Target, a restriction endonuclease type IV Mrr domain-containing protein from Cnuibacter physcomitrellae: MAAGLLSEDDVVRSVMAHLKAGGWTIESFALSHQHGDDIVAVRGMEKLLVEAKGEGSSRVGSRRHGLAFNRNQVRTHVSVAVVRAMQVVSSAHAAAAIALPSNVLHRSEVTRIAVALRMIGVQVFWVAADGSVELQA

Starting design, a 76-residue minibinder: DKKLEELVEEFVEYLKKEKGIPRLDIAIFIVVVGLLSENLEEDIELLKEYYEKMKKMSRKEIIELMDKEKNKFFNQ

This is the structural model for those sequences.
Amino acid sequence: MAAGLLSEDDVVRSVMAHLKAGGWTIESFALSHQHGDDIVAVRGMEKLLVEAKGEGSSRVGSRRHGLAFNRNQVRTHVSVAVVRAMQVVSSAHAAAAIALPSNVLHRSEVTRIAVALRMIGVQVFWVAADGSVELQA
Amino acid sequence: DKKLEELVEEFVEYLKKEKGIPRLDIAIFIVVVGLLSENLEEDIELLKEYYEKMKKMSRKEIIELMDKEKNKFFNQ
């Protein structure tokens, strides 16, 4: 179990695998260098948009770029994902979820607003280093 | 944390019951407050400040304030 830091692409891939196992069809997806929503999934009449964030950059070859995101970076990334999810919910066009690495910093940021996220119907997928996915309780 | 959850529940119940604010609007606003704060302590302090301020405001004024803060994050 020597997996490095989860990149955003790792999170996207793990969540897509999870959704497929749950009977969803992936309508479209975007990796970190692509435009568009990170994951758009459909299941019958249901549509789900998922915004994903990683825990560090593994795309650049420098030692600094291989470091985990610090607290301020995590806060920014979580905020961006949450804003997108709120836009989706407000449009009433689809259900919304955010997908984040299951680590202390990301969990801490979500804990602050977890009650409110539940109230607006935004789901949270936690992606572990082994690629397993848990839905927030 | 339990302190934040209890404050959120009280805030939601008060605005819903006493000011007639729709639950979804309140929930979105609570998320907005969380995004404005830097840590749990600041989140609690900001929410308490809004709560005390809103007790003294009309429903219309509250909705206007909530929209103003929400628009900082939305593209409309």
């Amino acid at each position: 179990m020597a997996a490095g830091l989860l990149s955003e692409d790792d999170v996207v891939r793990s969540v897509m695998a999870h959704l497929k196992a749950g009977g969803w069809t992936i309508e479209s997806f975007a990796l970190s260098h692509q435009h568009g929503d990170d994951i758009v999934a459909v299941r019958g009449m249901e549509k789900l948009l998922v915004e994903a964030k990683g825990e560090g950059s593994s795309r650049v070859g420098s030692r600094r770029h291989g470091l985990a995101f610090n607290r301020n970076q995590v806060r920014t990334h979580v905020s961006v994902a949450v804003v997108r999810a709120m836009q989706v919910v407000s449009s009433a066009h689809a259900a919304a979820a955010i997908a984040l690495p299951s680590n202390v910093l990301h969990r801490s940021e979500v804990t602050r607003i977890a009650v409110a996220l539940r109230m607006i119907g935004v789901q949270v997928f936690w992606v572990a280093a082994d690629g397993s996915v848990e839905l927030q309780a | 944390d339990k302190k934040l959850e209890e404050l959120v529940e009280e805030f939601v119940e008060y605005l819903k019951k006493e000011k007639g604010i729709p639950r979804l609007d309140i929930a979105i606003f609570i998320v907005v407050v969380g995004l404005l704060s830097e840590n749990l302590e600041e989140d609690i302090e900001l929410l308490k400040e809004y709560y005390e301020k809103m007790k003294k405001m009309s429903r219309k004024e509250i909705i206007e304030l909530m929209d103003k803060e929400k628009n900082k994050f939305f593209n409309q």

The site is a helical surface of the target, where hydrophobic V82, V83, M86, V115, A116, M119 and I120 lie alongside the arginines R75 and R112. Binder helix 2 lays L24, A27, I30, V31 and L35 across it, and the backbone from G34 to S37 hydrogen-bonds to the arginines. Binder helix 1 adds E5 and V12, against target V115 and M119, while helix 4 sets F73 and F74 against target V83 and M86.

All structures, and every gain, loss or lack of change in binding, are computed rather than measured. Each round mutates the best design so far, called the template, and is compared with it.

## Round 1: L24A and S37N

L24A and S37N together reduce predicted binding. In the template, binder L24 rests against target I120, and loop residue S37 hydrogen-bonds to target R75 and R112. Alanine would shorten the hydrophobic reach and asparagine could disturb the loop, but the variant cannot be placed reliably and neither mutation can be singled out.

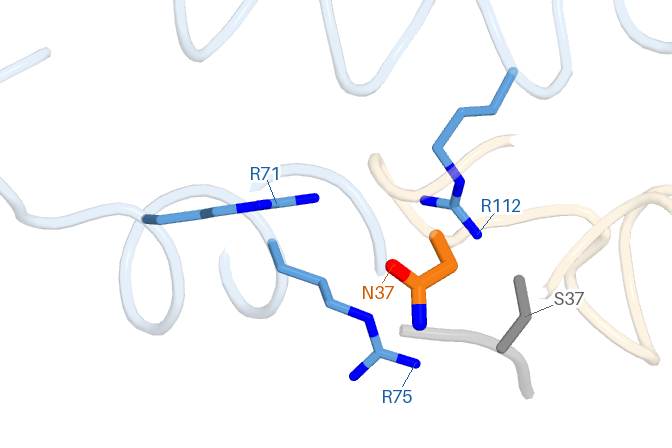
S37N near target R71, R75 and R112, with the variant laid onto the template's pose (old side chain gray, new one orange, target residues blue). The close-ups each come from a single predicted structure, whose polar contacts are dashed; the description keeps to bonds found in a majority of the models.

## Round 2: L24S and L35R

With L24S and L35R, predicted binding is reduced. Binder L24 meets target I120, while L35 covers target S79 and V82 and hydrogen-bonds through its backbone to R75. The variant's pose is uncertain. Both replacements put polar groups on largely nonpolar surface, and the new arginine may also repel target R75.

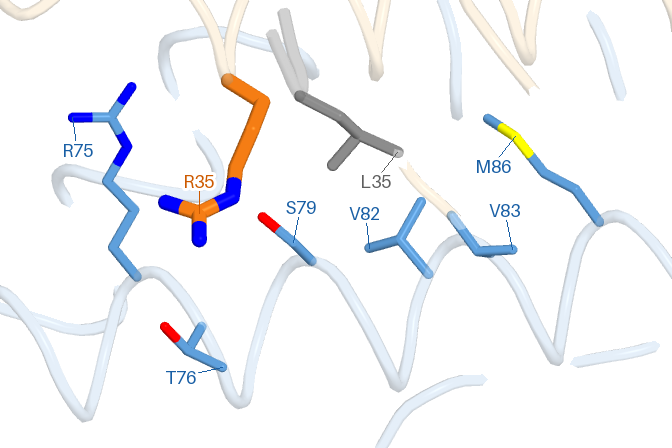
L35R with target R75, T76, S79, V82, V83 and M86.

## Round 3: A27G

A27G greatly improves predicted binding and enters the template. The alanine in binder helix 2 sits against target M119, whereas glycine only grazes target A116, M119 and I120. Neighbouring binder I28 now reaches target I120. Although glycine usually costs helix stability, removing the methyl group may let this helix settle more snugly against the target.

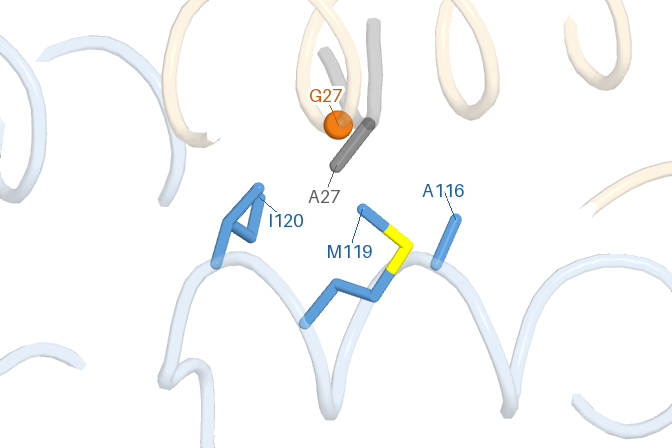
A27G with target A116, M119 and I120.

## Round 4: V12A and E49K

The pair V12A and E49K improves predicted binding, and both are carried forward. Binder position 12, in helix 1, still contacts target M119 as alanine, and binder I30 gains contact with that methionine. Position 49, in helix 3, has no lasting target contact with either charge. Closer packing around M119 may outweigh a lost salt bridge between binder E38 and target R75, though the mutations' shares are unknown.

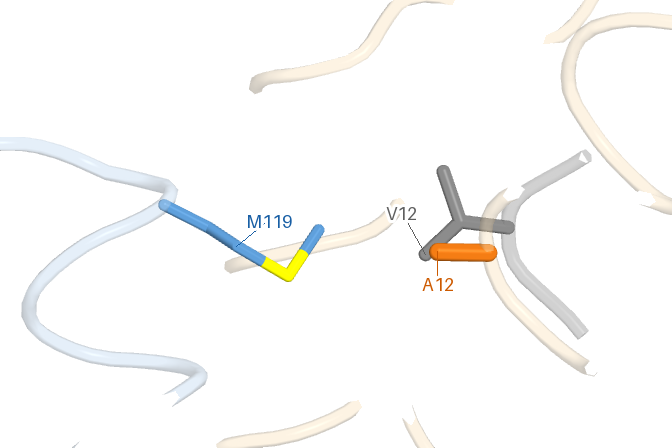
V12A beside target M119.

## Round 5: E5L and S37Y

Predicted binding is sharply reduced by E5L with S37Y. In the template, binder E5 lies against target V115 and the S37 backbone hydrogen-bonds to target R75. No dependable pose emerges for the variant. Tyrosine may crowd the loop, or helix 1 may miss the glutamate's charge.

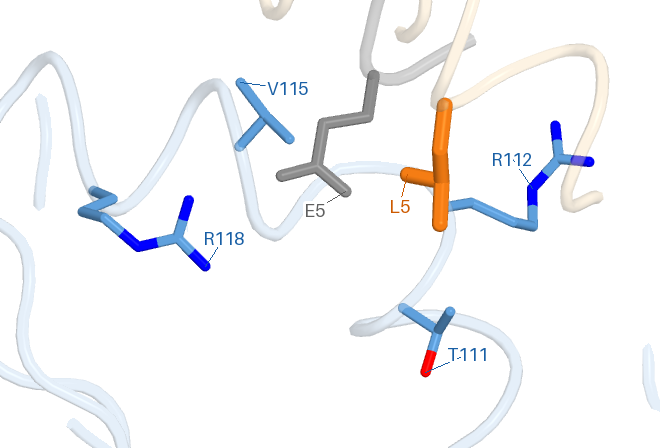
E5L with target T111, R112, V115 and R118.

## Round 6: G27A

Restoring alanine with G27A greatly reduces predicted binding. The methyl group presses on target M119 and I120, which glycine scarcely touches, and binder S37 gains a hydrogen bond to target R112. Added contact is therefore no guarantee of improvement. As in round 3, the likely reading is that even a methyl group holds the helices apart.

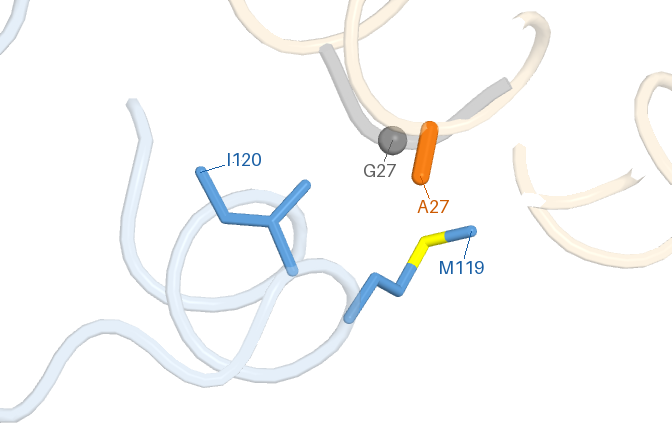
G27A with target M119 and I120.

## Round 7: I26K and G27L

I26K combined with G27L leaves predicted binding much reduced, with no trustworthy pose. Lysine replaces a hydrophobic contact between binder I26 and target M119 with a charged side chain. Leucine adds bulk where alanine already appears too large. Either could account for the loss.

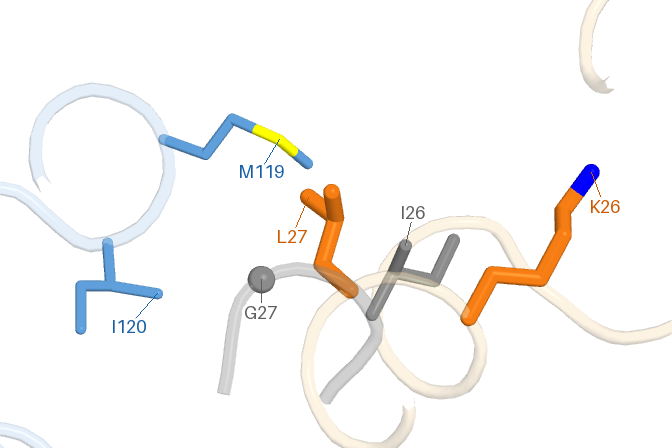
G27L and I26K near target M119 and I120, with the variant laid onto the template's pose.

## Round 8: F74S

F74S reduces predicted binding. The phenylalanine in binder helix 4 lies across target M86 and Q87, while serine only brushes Q87. Binder V32 picks up target M86 and S37 hydrogen-bonds to target R112, but these apparently cannot replace the broad face of the ring.

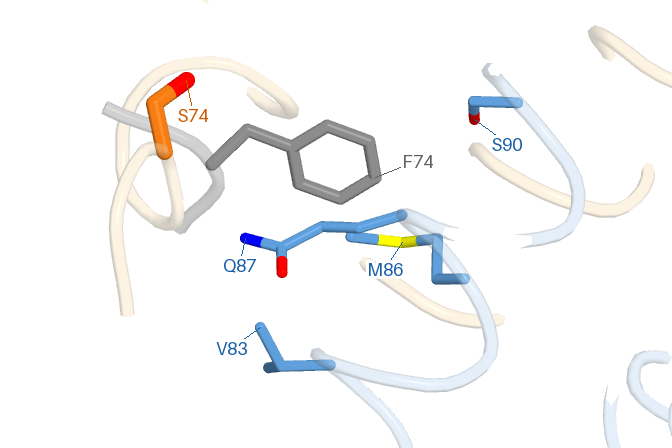
F74S with target V83, M86, Q87 and S90.

## Round 9: L40I

Predicted binding is improved by L40I, which joins the template. Leucine, in binder helix 3, makes only glancing contact with target R112, whereas isoleucine packs against it. Arginine has a nonpolar stem, which the differently branched side chain may fit better. The gain comes even though binder L35 leaves target V82 and the S37 backbone loses its hydrogen bond to target R75.

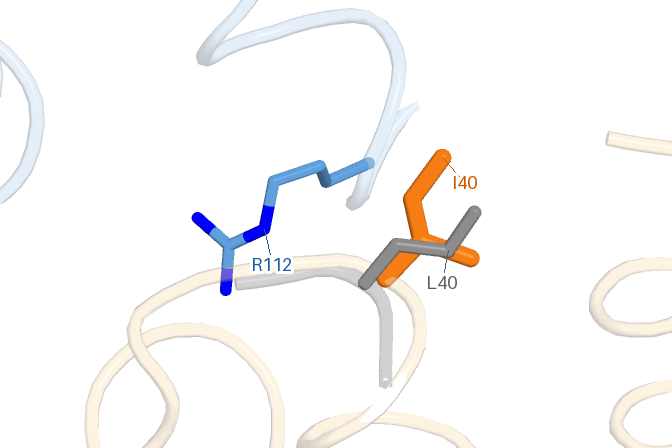
L40I beside target R112.

## Round 10: K70Y

K70Y causes a large reduction in predicted binding. The lysine in binder helix 4 has no stable target contact, and tyrosine only skims target Q87 and S90. The binder S37 backbone regains its bond to target R75, but I28 loses contact with target M86. The ring may disturb nearby packing while burying little surface itself.

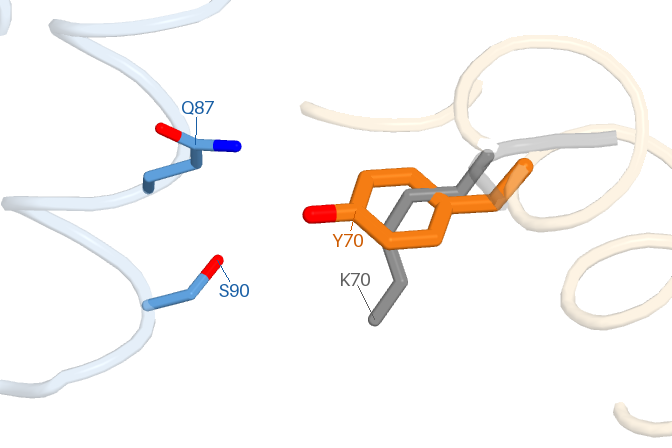
K70Y with target Q87 and S90.

## Round 11: F74A

With F74A, predicted binding is strongly reduced. In this template, binder F74 covers target V83, M86 and Q87 and makes a backbone hydrogen bond to Q87; alanine retains just a faint contact with Q87. Binder R23, V32 and L35 gain contacts, while I26, S37 and E38 lose theirs with target M119, R112 and R75, respectively. Removing the ring seems to shift the whole interface.

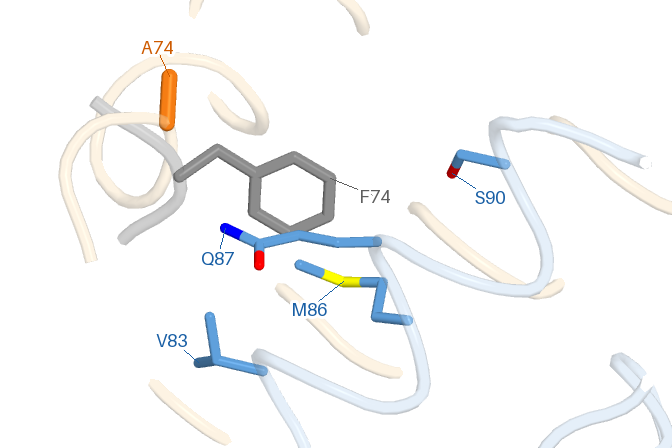
F74A with target V83, M86, Q87 and S90.

## Round 12: G34I

G34I leaves predicted binding essentially unchanged, and the template keeps glycine. Isoleucine, in binder helix 2, preserves the backbone hydrogen bond to target R112 and adds packing against R112 and I113. Binder R23 and S37 also gain hydrogen bonds, to the target M119 backbone and R112. Unlike position 27, this position has room for a side chain, although filling it brings no evident benefit.

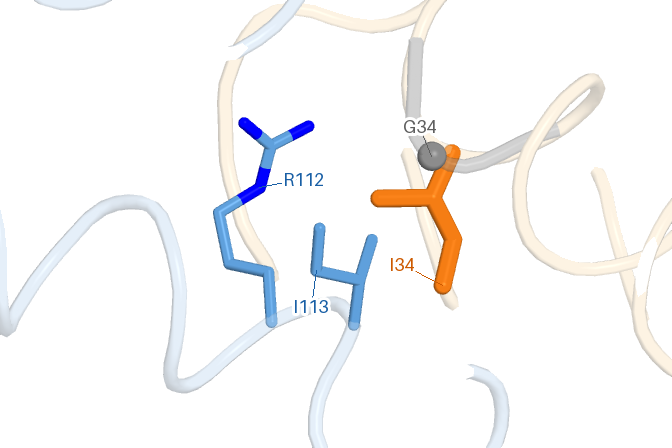
G34I with target R112 and I113.

## Round 13: M54L and I63L

Together, M54L and I63L improve predicted binding, and both are kept. These positions lie in binder helices 3 and 4, and neither holds a contact with the target before or after. Contacts do not explain the gain, which might come from better packing within the binder.

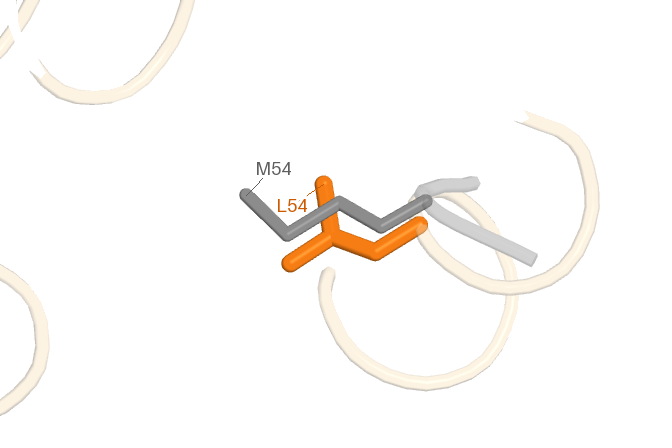
M54L, with no target residue close enough to be drawn.

## Round 14: N39T and K70Y

Predicted binding is markedly reduced when N39T accompanies K70Y. Binder loop position 39 just touches target R112 as either residue, and Y70 grazes target M86, Q87 and S90, where lysine makes no lasting contact. Binder I30 gains target M119, but the salt bridge from D43 to target R112 and the backbone bond from F74 to target Q87 disappear. Round 10 makes tyrosine the likelier cause.

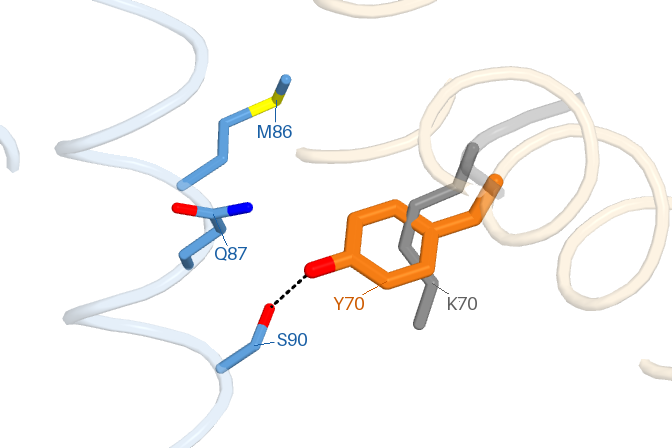
K70Y with target M86, Q87 and S90.

## Round 15: V32S

V32S reduces predicted binding substantially. Valine and serine at this binder helix 2 position both make only marginal contact with target M86, so direct packing explains little. The binder F74 backbone loses its hydrogen bond to target Q87, suggesting that the hydrophobic valine helps hold helix 4 in place.

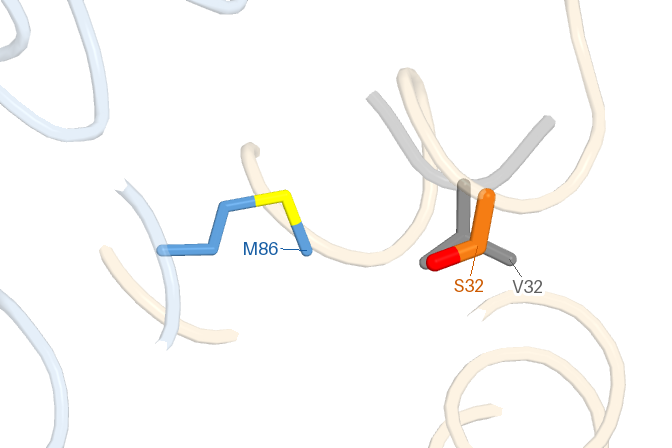
V32S beside target M86.

## Round 16: K3E and F74A

K3E with F74A gives greatly reduced predicted binding. Position 3, in binder helix 1, has no persistent target contact in either form. A74 again gives up the ring's hold on target V83, M86 and Q87, and binder V31 loses target M86. New contacts from binder V32, L35 and F73 do not compensate. Given round 11, F74A is probably sufficient to explain the loss.

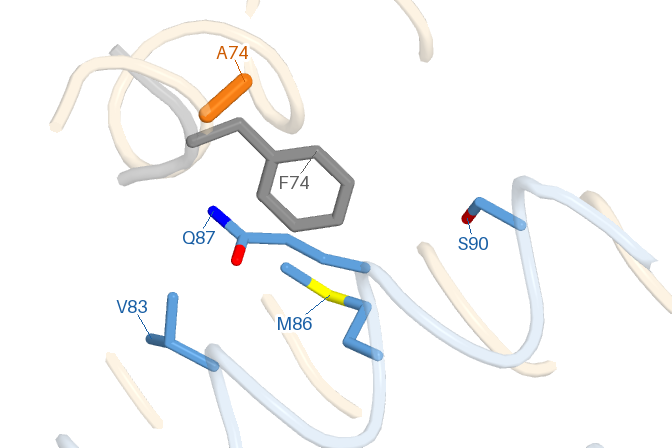
F74A with target V83, M86, Q87 and S90.

## Round 17: F73A

Predicted binding is reduced by F73A. The phenylalanine in binder helix 4 rests on target V83, which alanine hardly reaches. Binder I30 and V32 gain contact with target M119 and M86, respectively, yet the lost aromatic packing appears to matter more.

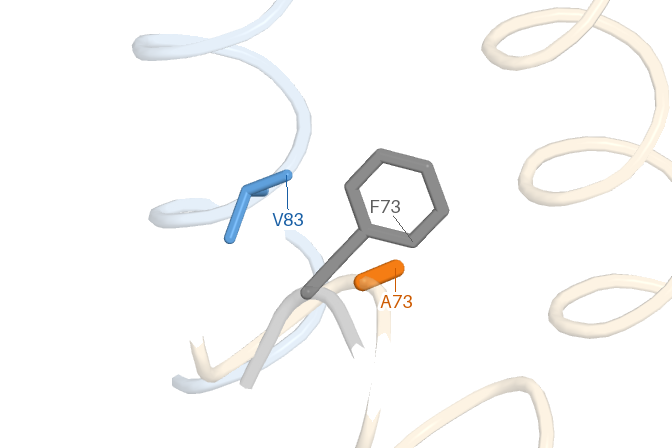
F73A beside target V83.

## Resulting design and preferences of the site

The best design is the template from round 13, carrying V12A, A27G, L40I, E49K, M54L and I63L. Its predicted binding is greatly improved over the start, and its interface is modelled with confidence.

Final sequence: DKKLEELVEEFAEYLKKEKGIPRLDIGIFIVVVGLLSENIEEDIELLKKYYEKLKKMSRKEILELMDKEKNKFFNQ

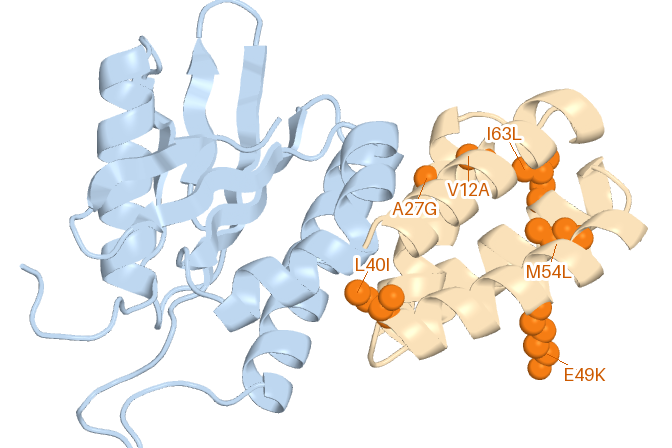
The final complex, with the target pale blue, the binder pale orange and side chains that differ from the start as orange spheres.

The predictions favor a closely fitted, hydrophobic binder helix 2, with glycine at position 27 facing target A116, M119 and I120. Around it, binder L24, I26, I28, I30 and V31 cover target M86, A116, M119 and I120. From binder helix 1, E5 and V8 meet target V115, and a small alanine at 12 is accommodated beside M119. Large aromatic side chains are favored at binder 73 and especially 74, over target V83, M86 and Q87.

Target R112 takes both polar and nonpolar partners: backbone hydrogen bonds from binder G34 and S37, a salt bridge from D43, and packing from L4 and I40. Isoleucine is preferred to leucine at 40, while 34 accepts glycine or isoleucine.

The predictions disfavor a side chain at binder 27, small residues at 73 or 74, serine at 32 and tyrosine at 70. Changes at 5, 24, 26, 35 and 37 fare poorly too, but only paired mutations test them, so the case for keeping those residues is less certain.